This site poses a problem of mixed chemistry: oily leucines and phenylalanines lie on helices among charged arginines and glutamates. Covering the oily groups releases water, but burying a charge without a partner is costly. The target is a tetratricopeptide repeat-containing protein from Actinopolyspora, possibly one domain of it, and the design is an 87-residue minibinder.

Target: MLLDRSLRRRLTPERRTKIRRNLATFHFLGGDYRAALEEYTTLLAEFGDDSGVPVASVLECRFMAATCRMELGEDQRAARELRSLLNEYLRLLPSELERILEVRVQLATLLSNTGETNAARELLRQVLAAATTEESQLHAEQARRMLARLDELGR

Starting binder: MKELEDKIKMSLGIDDADLISFDEEKGEAEYLVTFLDEDGDLMIANIVISKKSLKVKFKKVKNGKEFEVSKKEFIKEYEKFVKFVES

In silico complex, binder last:
């Protein structure tokens, strides 16, 4: 099932979308966060219910776009986007536990950077409360480190 | 296995990748993303994912031989592939 350029039926709109998402991801992995952001944003503008793109893929693109903004230093915009995204994960895909933890940690980082310390602490406590599996322990340790740092600063 | 594989793919945002190996003891998954460049040579992104690391190598196969290529060169060729697919 490798890519076969002679089989035109395999170039569906869904397949084209996947290929375009890969370009954005390659830019992201290459550190060109502006190019990655532009590609994710273009894809998001094209998504709709009739596009055949699963909700999980849409939310993933939103996550990657917010992450690009964070890397570009657009902290306030990224925080707004992650807050909206967190609400949508909790509403639409509550079983995506690892992604929800990751969104909370990233949002807490941004809120801490912008001085919203109490909101950041609350998100980090939610991470600790939900981090009950071996897979979530990296997020739990990160949350503990961040809480300790916030406590240090707020003496 | 299939659920873990899908979760790893979503975490990276890579949709058009073929799983070629999974090492349960190390918790490592290996993926390929492939396409043909303008000359018909095979371009490969080889992605190895674990809980602790993400490693990506970019390769080109020309005349049956593999060569590592830079990230920048791979992305440039992938952009051309995207334009071809969209035309």
């Amino acid at each position: 099932m490798l890519l076969d350029r002679s089989l035109r039926r395999r170039l569906t709109p869904e397949r084209r979308t996947k290929i375009r998402r890969n370009l954005a991801t390659f830019h992201f992995l290459g550190g060109d966060y502006r190019a990655a952001l532009e590609e994710y944003t273009t894809l998001l503008a094209e998504f709709g219910d009739d596009s055949g793109v699963p909700v999980a893929s849409v939310l993933e693109c939103r996550f990657m776009a917010a992450t690009c903004r964070m890397e570009l230093g657009e902290d306030q915009r990224a925080a707004r986007e992650l807050r909206s995204l967190l609400n949508e994960y909790l509403r639409l895909l509550p079983s995506e536990l690892e992604r929800i933890l990751e969104v909370r940690v990233q949002l807490a980082t941004l809120l801490s950077n912008t001085g919203e310390t109490n909101a950041a602490r609350e998100l980090l406590r939610q991470v600790l409360a939900a981090a009950t599996t071996e897979e979530s322990q990296l997020h739990a340790e990160q949350a503990r480190r961040m809480l300790a740092r916030l406590d240090e600063l707020g003496r | 296995m299939k659920e873990l594989e899908d979760k790893i793919k979503m975490s990276l945002g890579i949709d058009d990748a073929d799983l070629i190996s999974f090492d349960e003891e190390k918790g490592e998954a290996e993926y390929l993303v492939t396409f043909l460049d303008e000359d018909g040579d095979l371009m490969i992104a080889n992605i190895v994912i674990s809980k602790k690391s993400l490693k990506v190598k970019f390769k080109k196969v020309k005349n049956g031989k593999e060569f590592e290529v830079s990230k920048k060169e791979f992305i440039k060729e992938y952009e051309k592939f995207v334009k071809f697919v969209e035309s």

Every effect described comes from a model's assessment of a predicted complex, so structures and outcomes alike are computed, not measured. Mutations are always in the binder, and the baseline is the best design so far.

## Step 1: Two amides

Q: Binder Ile8 in helix 1 and Asp37 in strand 2 have no stable target contacts. Can p.Ile8Gln/p.Asp37Asn matter?

A: The pair is favored by the calculation and becomes the baseline. The binder shifts, and Gln8 grazes target Phe28, Thr67 and Glu71, while Asn37 stays unengaged. Such light contacts do not explain the gain.

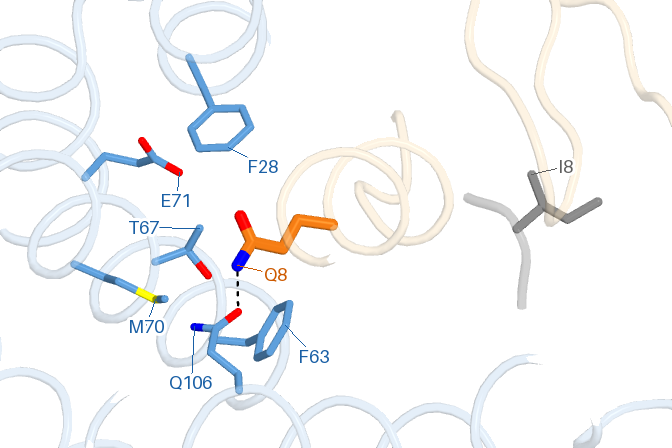
Binder p.Ile8Gln near target Phe28, Thr67 and Glu71, with the old binder overlaid on the new pose, the old side chain gray, the new orange and target residues blue. Each close-up shows one of several predicted models, with close polar atoms joined by dashes; only those that persist from model to model count as bonds in the text.

## Step 2: A carboxylate and a hydroxyl

Q: Binder Leu36 in strand 2 touches target Leu3. Tyr78 in helix 2 lies against target Ile19, Asn22, Leu23 and Phe26, hydrogen-bonding to Ile19's backbone. What follows from p.Leu36Glu/p.Tyr78Phe?

A: The design ranks better, and both mutations are kept. Glu36 hydrogen-bonds to the target backbone at Leu3 and Arg5. Phe78 gives up the hydrogen bond but keeps its neighbors and adds Leu3. Either the new bonds or a less polar ring in oily surroundings could be responsible.

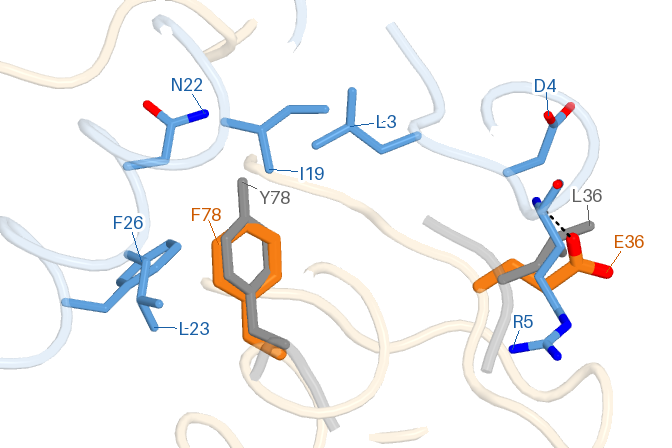
Binder p.Leu36Glu/p.Tyr78Phe with target Leu3, Arg5, Ile19, Leu23 and Phe26.

## Step 3: Replacing two glutamates

Q: Binder Glu36 holds target residues 3 to 5, while Glu79 in helix 2 touches target Leu23 and hydrogen-bonds to His27. How does p.Glu36Leu/p.Glu79Lys fare?

A: It ranks far worse and is dropped. Leu36 only brushes Leu3, and Lys79 keeps Leu23 but loses the His27 bond. Lost hydrogen bonding at either site may contribute.

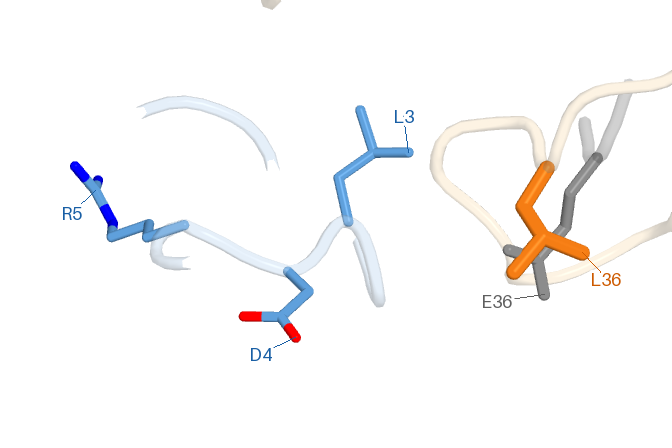
Binder p.Glu36Leu beside target Leu3, Asp4 and Arg5.

## Step 4: Changing bulk

Q: Binder Lys7 in helix 1 pairs with target Glu135, and Asn37 grazes Arg5. In helix 2, Val82 touches target Ile19, and Val85 touches Leu7 and Arg8. What of p.Lys7Arg/p.Asn37Gly/p.Val82Ile/p.Val85Phe?

A: The set is strongly disfavored by the calculation, and the baseline stays. The model cannot place the binder reliably, so no contacts can be read. Crowding along helix 2 is only a guess.

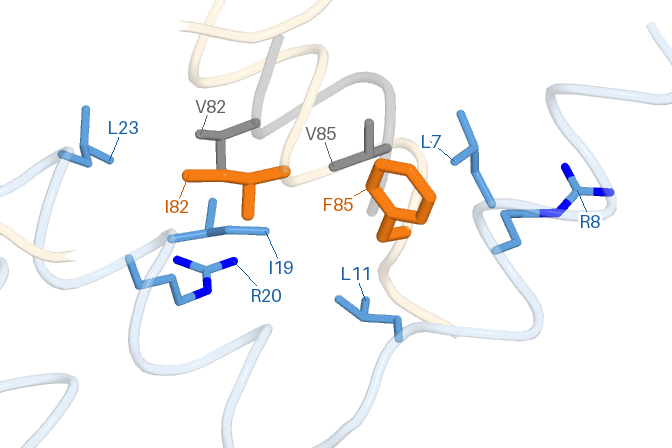
Binder p.Val82Ile/p.Val85Phe with target Leu7, Arg8 and Ile19.

## Step 5: One ring in, one out

Q: Binder Val33 in strand 2 meets target Phe26, and Phe84 in helix 2 rests on target Arg5 and Arg8. What does p.Val33Tyr/p.Phe84Glu do?

A: It is expected to reduce affinity and is not kept. Tyr33 still meets Phe26, but Glu84 finds no lasting partner, and contacts with target Met1 and Leu2 disappear. A carboxylate may not replace a ring's packing against arginines.

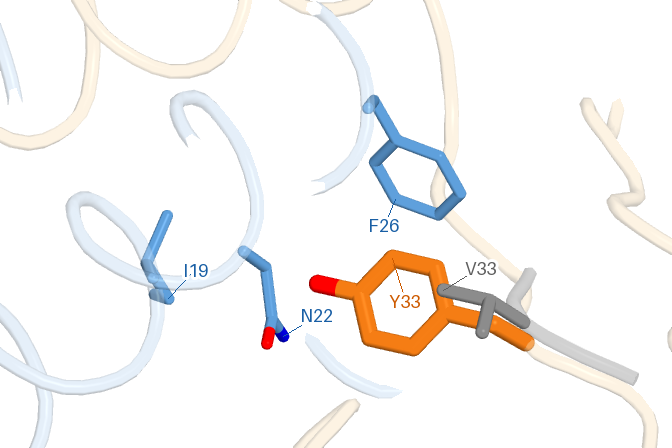
Binder p.Val33Tyr near target Asn22 and Phe26.

## Step 6: At the target's N-terminus

Q: Binder Asp18 in strand 1 hydrogen-bonds to the backbone of target Met1, and Phe35 in strand 2 touches target Leu3. How does p.Asp18Lys/p.Phe35Trp compare?

A: It ranks much worse, leaving the baseline unchanged. Neither new residue holds the target. Lysine cannot accept a hydrogen bond as aspartate does, and tryptophan may be too large here.

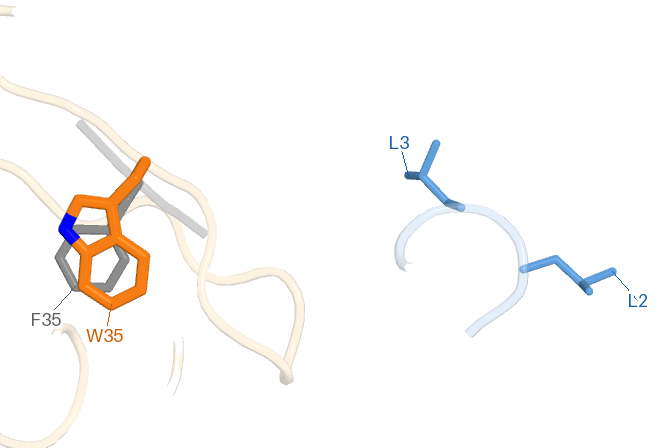
Binder p.Phe35Trp with target Leu2 and Leu3.

## Step 7: Three polar side chains

Q: Binder Leu12 in helix 1 grazes target Thr25, loop residue Glu38 grazes Arg5, and Ile75 in helix 2 lies on target Phe26 and His27. What comes of p.Leu12Lys/p.Glu38Lys/p.Ile75Asn?

A: The calculation disfavors it, so it is discarded. In a different pose, Lys12 forms salt bridges with target Glu60 and Glu96 but sits near positive Arg99. Lys38 and Asn75 lose contact. The new ion pairs apparently cannot repay the lost nonpolar packing.

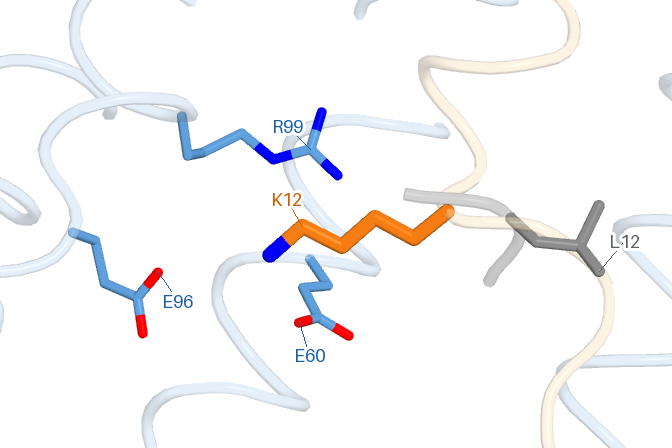
Binder p.Leu12Lys among target Glu60, Glu96 and Arg99.

## Step 8: Moving a phenylalanine

Q: Binder Val56 in strand 4 brushes target Leu29, while Phe81 in helix 2 contacts target Leu3, Asp4 and Leu7. What about p.Val56Phe/p.Phe81Ile?

A: The variant ranks far worse and is set aside. No trustworthy arrangement emerges, so contacts offer no explanation, though both mutations preserve hydrophobicity and change shape.

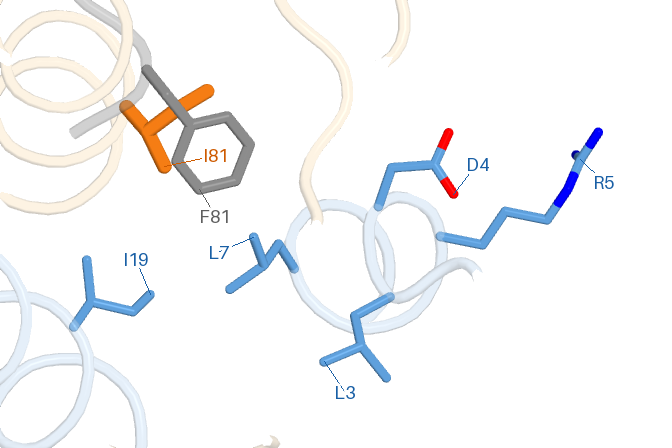
Binder p.Phe81Ile with target Leu3, Asp4 and Leu7.

## Step 9: Across the interface

Q: Binder Lys7 pairs with target Glu135, loop residue Ile14 touches Thr25 and Phe26, Val33 touches Phe26, and Lys71 in helix 2 hydrogen-bonds to the backbone of target Gly30. What does p.Lys7Arg/p.Ile14Leu/p.Val33Tyr/p.Lys71Tyr bring?

A: It is expected to enhance affinity, and all four mutations carry forward. Arg7 meets target Glu98, and Leu14 keeps Thr25. Tyr33 touches Phe26 and hydrogen-bonds to Asn22; Tyr71 bonds to His27 and covers Gly30 and Asp32. Tyrosine plausibly suits these partly polar spots by offering both ring and hydroxyl. Arg7 and Tyr33 appear in earlier losing sets too, so a group's result cannot judge each member.

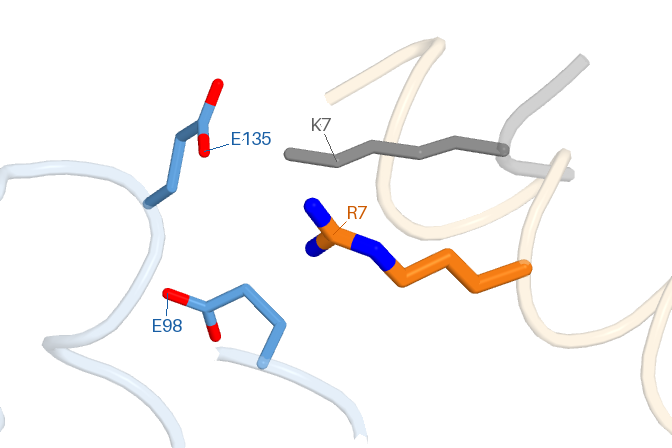
Binder p.Lys7Arg with target Glu98 and Glu135.

## Step 10: Along helix 1

Q: Binder Leu4 grazes target Glu135. Met10 and Ser11 hydrogen-bond through their backbones to target Arg21, and Ser11 also bonds to Arg99. How does p.Leu4Tyr/p.Met10Glu/p.Ser11Leu perform?

A: The trio ranks better and becomes the baseline. Tyr4 rests on target Leu138, and Leu11 nestles among Glu60, Phe63, Met64 and Arg99. Both Arg21 bonds persist. The added nonpolar burial probably outweighs placing Glu10 near the like charge of target Glu60.

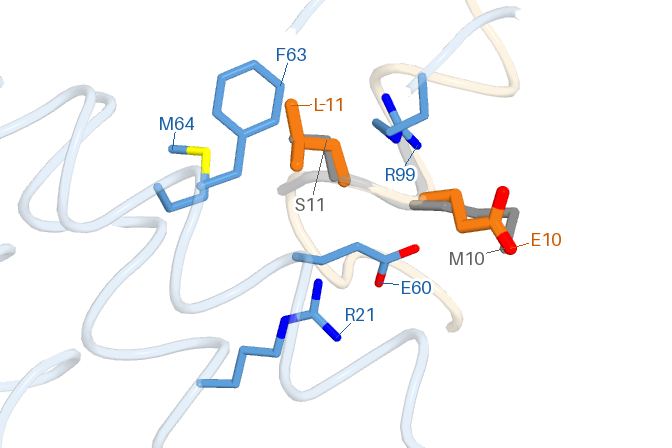
Binder p.Met10Glu/p.Ser11Leu with target Arg21, Glu60, Phe63, Met64 and Arg99.

## Step 11: Neighboring leucines

Q: Binder Leu11 occupies that pocket, and Leu12 now touches target Thr25, Phe28 and Met64. Glu36 and Phe81 no longer have stable contacts. What follows from p.Leu11Met/p.Leu12Val/p.Glu36Lys/p.Phe81Tyr?

A: It is disfavored by the calculation and dropped. Met11 loses Met64, and Val12 loses Phe28. Lys36 remains unengaged, while Tyr81 skims target Ile19. Looser packing by helix 1 is the likeliest reason.

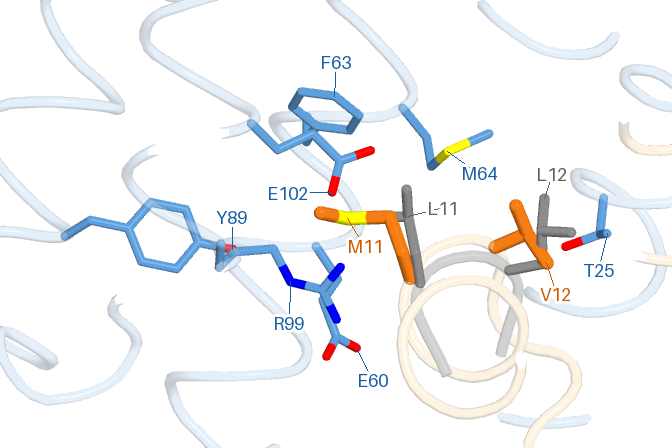
Binder p.Leu11Met/p.Leu12Val with target Thr25, Phe63, Met64 and Arg99.

## Step 12: Tryptophans

Q: Near binder Leu11 in its pocket, loop residue Gly13 brushes target Arg21 and Asn22. Tyr33 bonds to Asn22, and Val56 touches Leu29. What happens with p.Leu11Trp/p.Gly13Trp/p.Tyr33Met/p.Val56Tyr?

A: Affinity is expected to fall sharply, and the baseline stands. The binder shifts: Trp11 loses the pocket, Trp13 only skims the target, and Met33 lacks the Asn22 bond. Tyr56 does bond to Leu29's backbone. The tryptophans may be too bulky for helix 1 to stay seated.

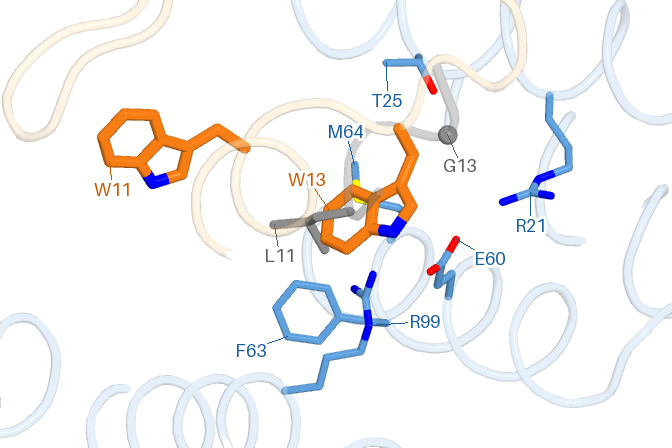
Binder p.Leu11Trp/p.Gly13Trp near target Arg21, Thr25, Phe63 and Met64, with the old binder overlaid on the new pose.

## Step 13: Around the rim

Q: Binder Glu3 in helix 1 lies near the like-charged target Glu135, loop residue Lys51 touches Leu138, and Tyr71 hydrogen-bonds to target His27 and Asp32. What does p.Glu3Lys/p.Lys51Leu/p.Tyr71Phe change?

A: It ranks about the same, so the baseline is retained. Lys3 grazes Glu135, Leu51 keeps Leu138, and Phe71 packs as before without the hydrogen bonds. The hydroxyl may be dispensable, unless relieved charge repulsion masks its loss.

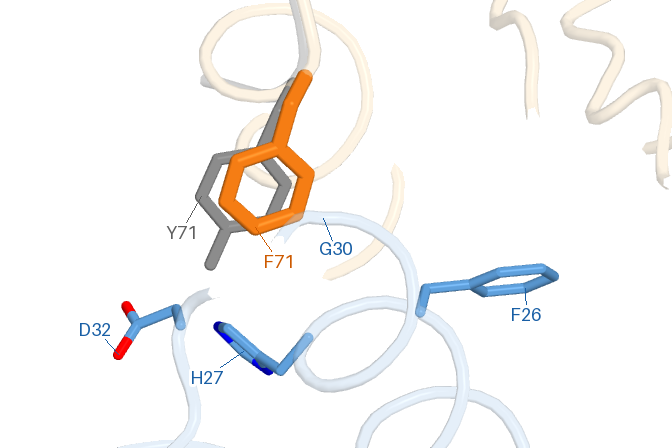
Binder p.Tyr71Phe beside target His27, Gly30 and Asp32.

## Step 14: Relocating a positive charge

Q: Binder Tyr4 touches target Leu138. Arg7 now forms salt bridges with target Glu102 and Glu135 and lies against Glu98 and Arg99. How does p.Tyr4Lys/p.Arg7Ile fare?

A: The pair ranks worse and is not adopted. Lys4 still reaches Leu138, and Ile7 keeps Glu98 and a backbone bond to Arg99, but both salt bridges vanish. This acidic patch probably prefers a cation at position 7.

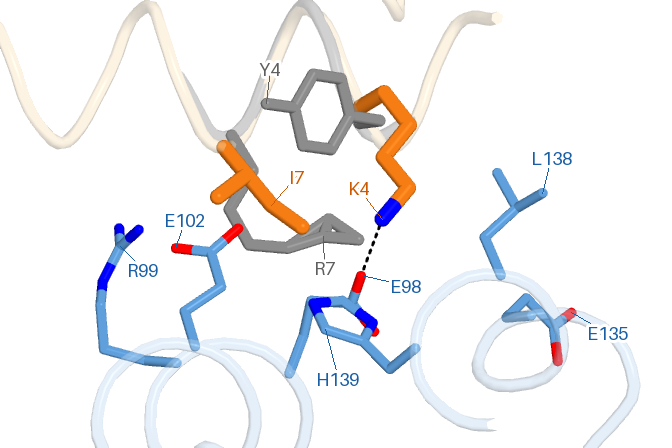
Binder p.Tyr4Lys/p.Arg7Ile with target Glu98, Glu102, Glu135 and Leu138.

## Step 15: Beta-branched side chains

Q: Binder Tyr4 rests on target Leu138, and Leu12 on Thr25, Phe28 and Met64. What results from p.Tyr4Ile/p.Leu12Val?

A: The calculation strongly disfavors this pair, which is discarded. The pose moves, Ile4 loses contact, Val12 merely brushes Thr25, and binder Arg7 leaves target Glu98. Shorter reach and the weaker helix preference of beta-branched residues could both unsettle helix 1.

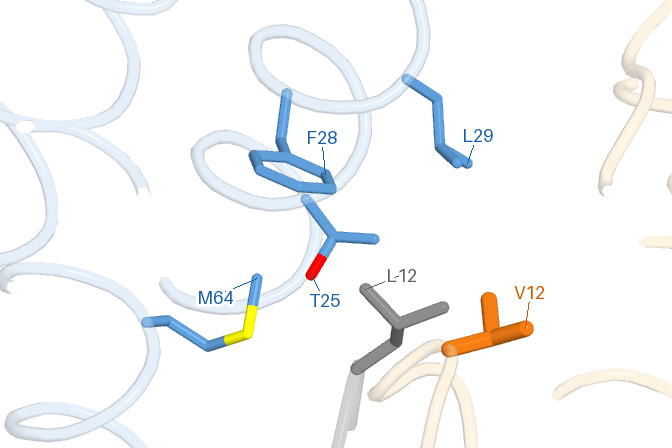
Binder p.Leu12Val with target Thr25, Phe28 and Met64.

## Step 16: Smaller residues in both helices

Q: Binder Leu12 holds the same patch. In helix 2, Phe74 touches target Phe26, and Phe78 touches Asn22, Leu23 and Phe26. What of p.Leu12Val/p.Phe74Gly/p.Phe78Thr?

A: It ranks far worse and is dropped. Val12 and Gly74 lose the target, while Thr78 keeps only Leu23 and Phe26. Removing both rings probably leaves Phe26 poorly enclosed, and glycine may also weaken the helix.

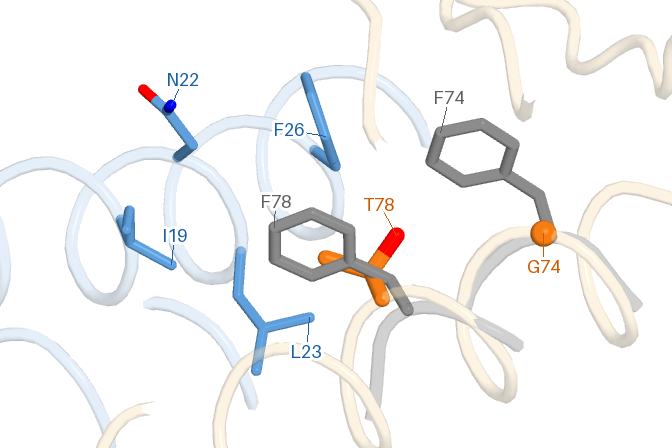
Binder p.Phe74Gly/p.Phe78Thr with target Asn22, Leu23 and Phe26.

## What the target wants

The best design comes from step 10 and carries the mutations of steps 1, 2, 9 and 10. It ranks far better than the start, with a confidently predicted interface.

Final binder: MKEYEDRQKELLGLDDADLISFDEEKGEAEYLYTFENEDGDLMIANIVISKKSLKVKFKKVKNGKEFEVSYKEFIKEFEKFVKFVES

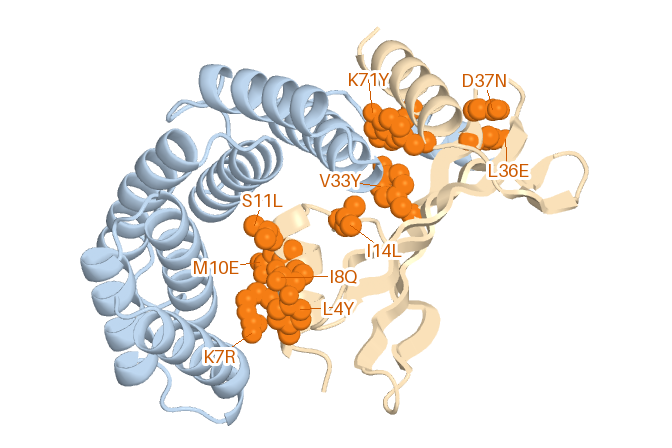
The final complex, with the target pale blue, the binder pale orange and side chains that differ from the start as orange spheres.

The predictions favor two nonpolar anchors, although no mutation is tested alone. In one, binder Tyr33, Phe74, Ile75 and Phe78 surround target Phe26, with Tyr33 also bonding to Asn22. In the other, binder Leu11 and Leu12 cover target Phe28, Phe63 and Met64, while backbone hydrogen bonds secure Arg21 and Thr25. At the edges, the favored design places a cation at binder position 7 for target Glu102 and Glu135, a ring at 4 against Leu138, and a ring at 71 over His27 and Gly30.

The calculations argue against shortening or charging binder position 12, putting tryptophans at 11 and 13, removing the charge at 7, or placing small or polar residues at 74, 75 and 78. Matching size and shape to the oily patches appears to matter more than simply adding bulk or salt bridges.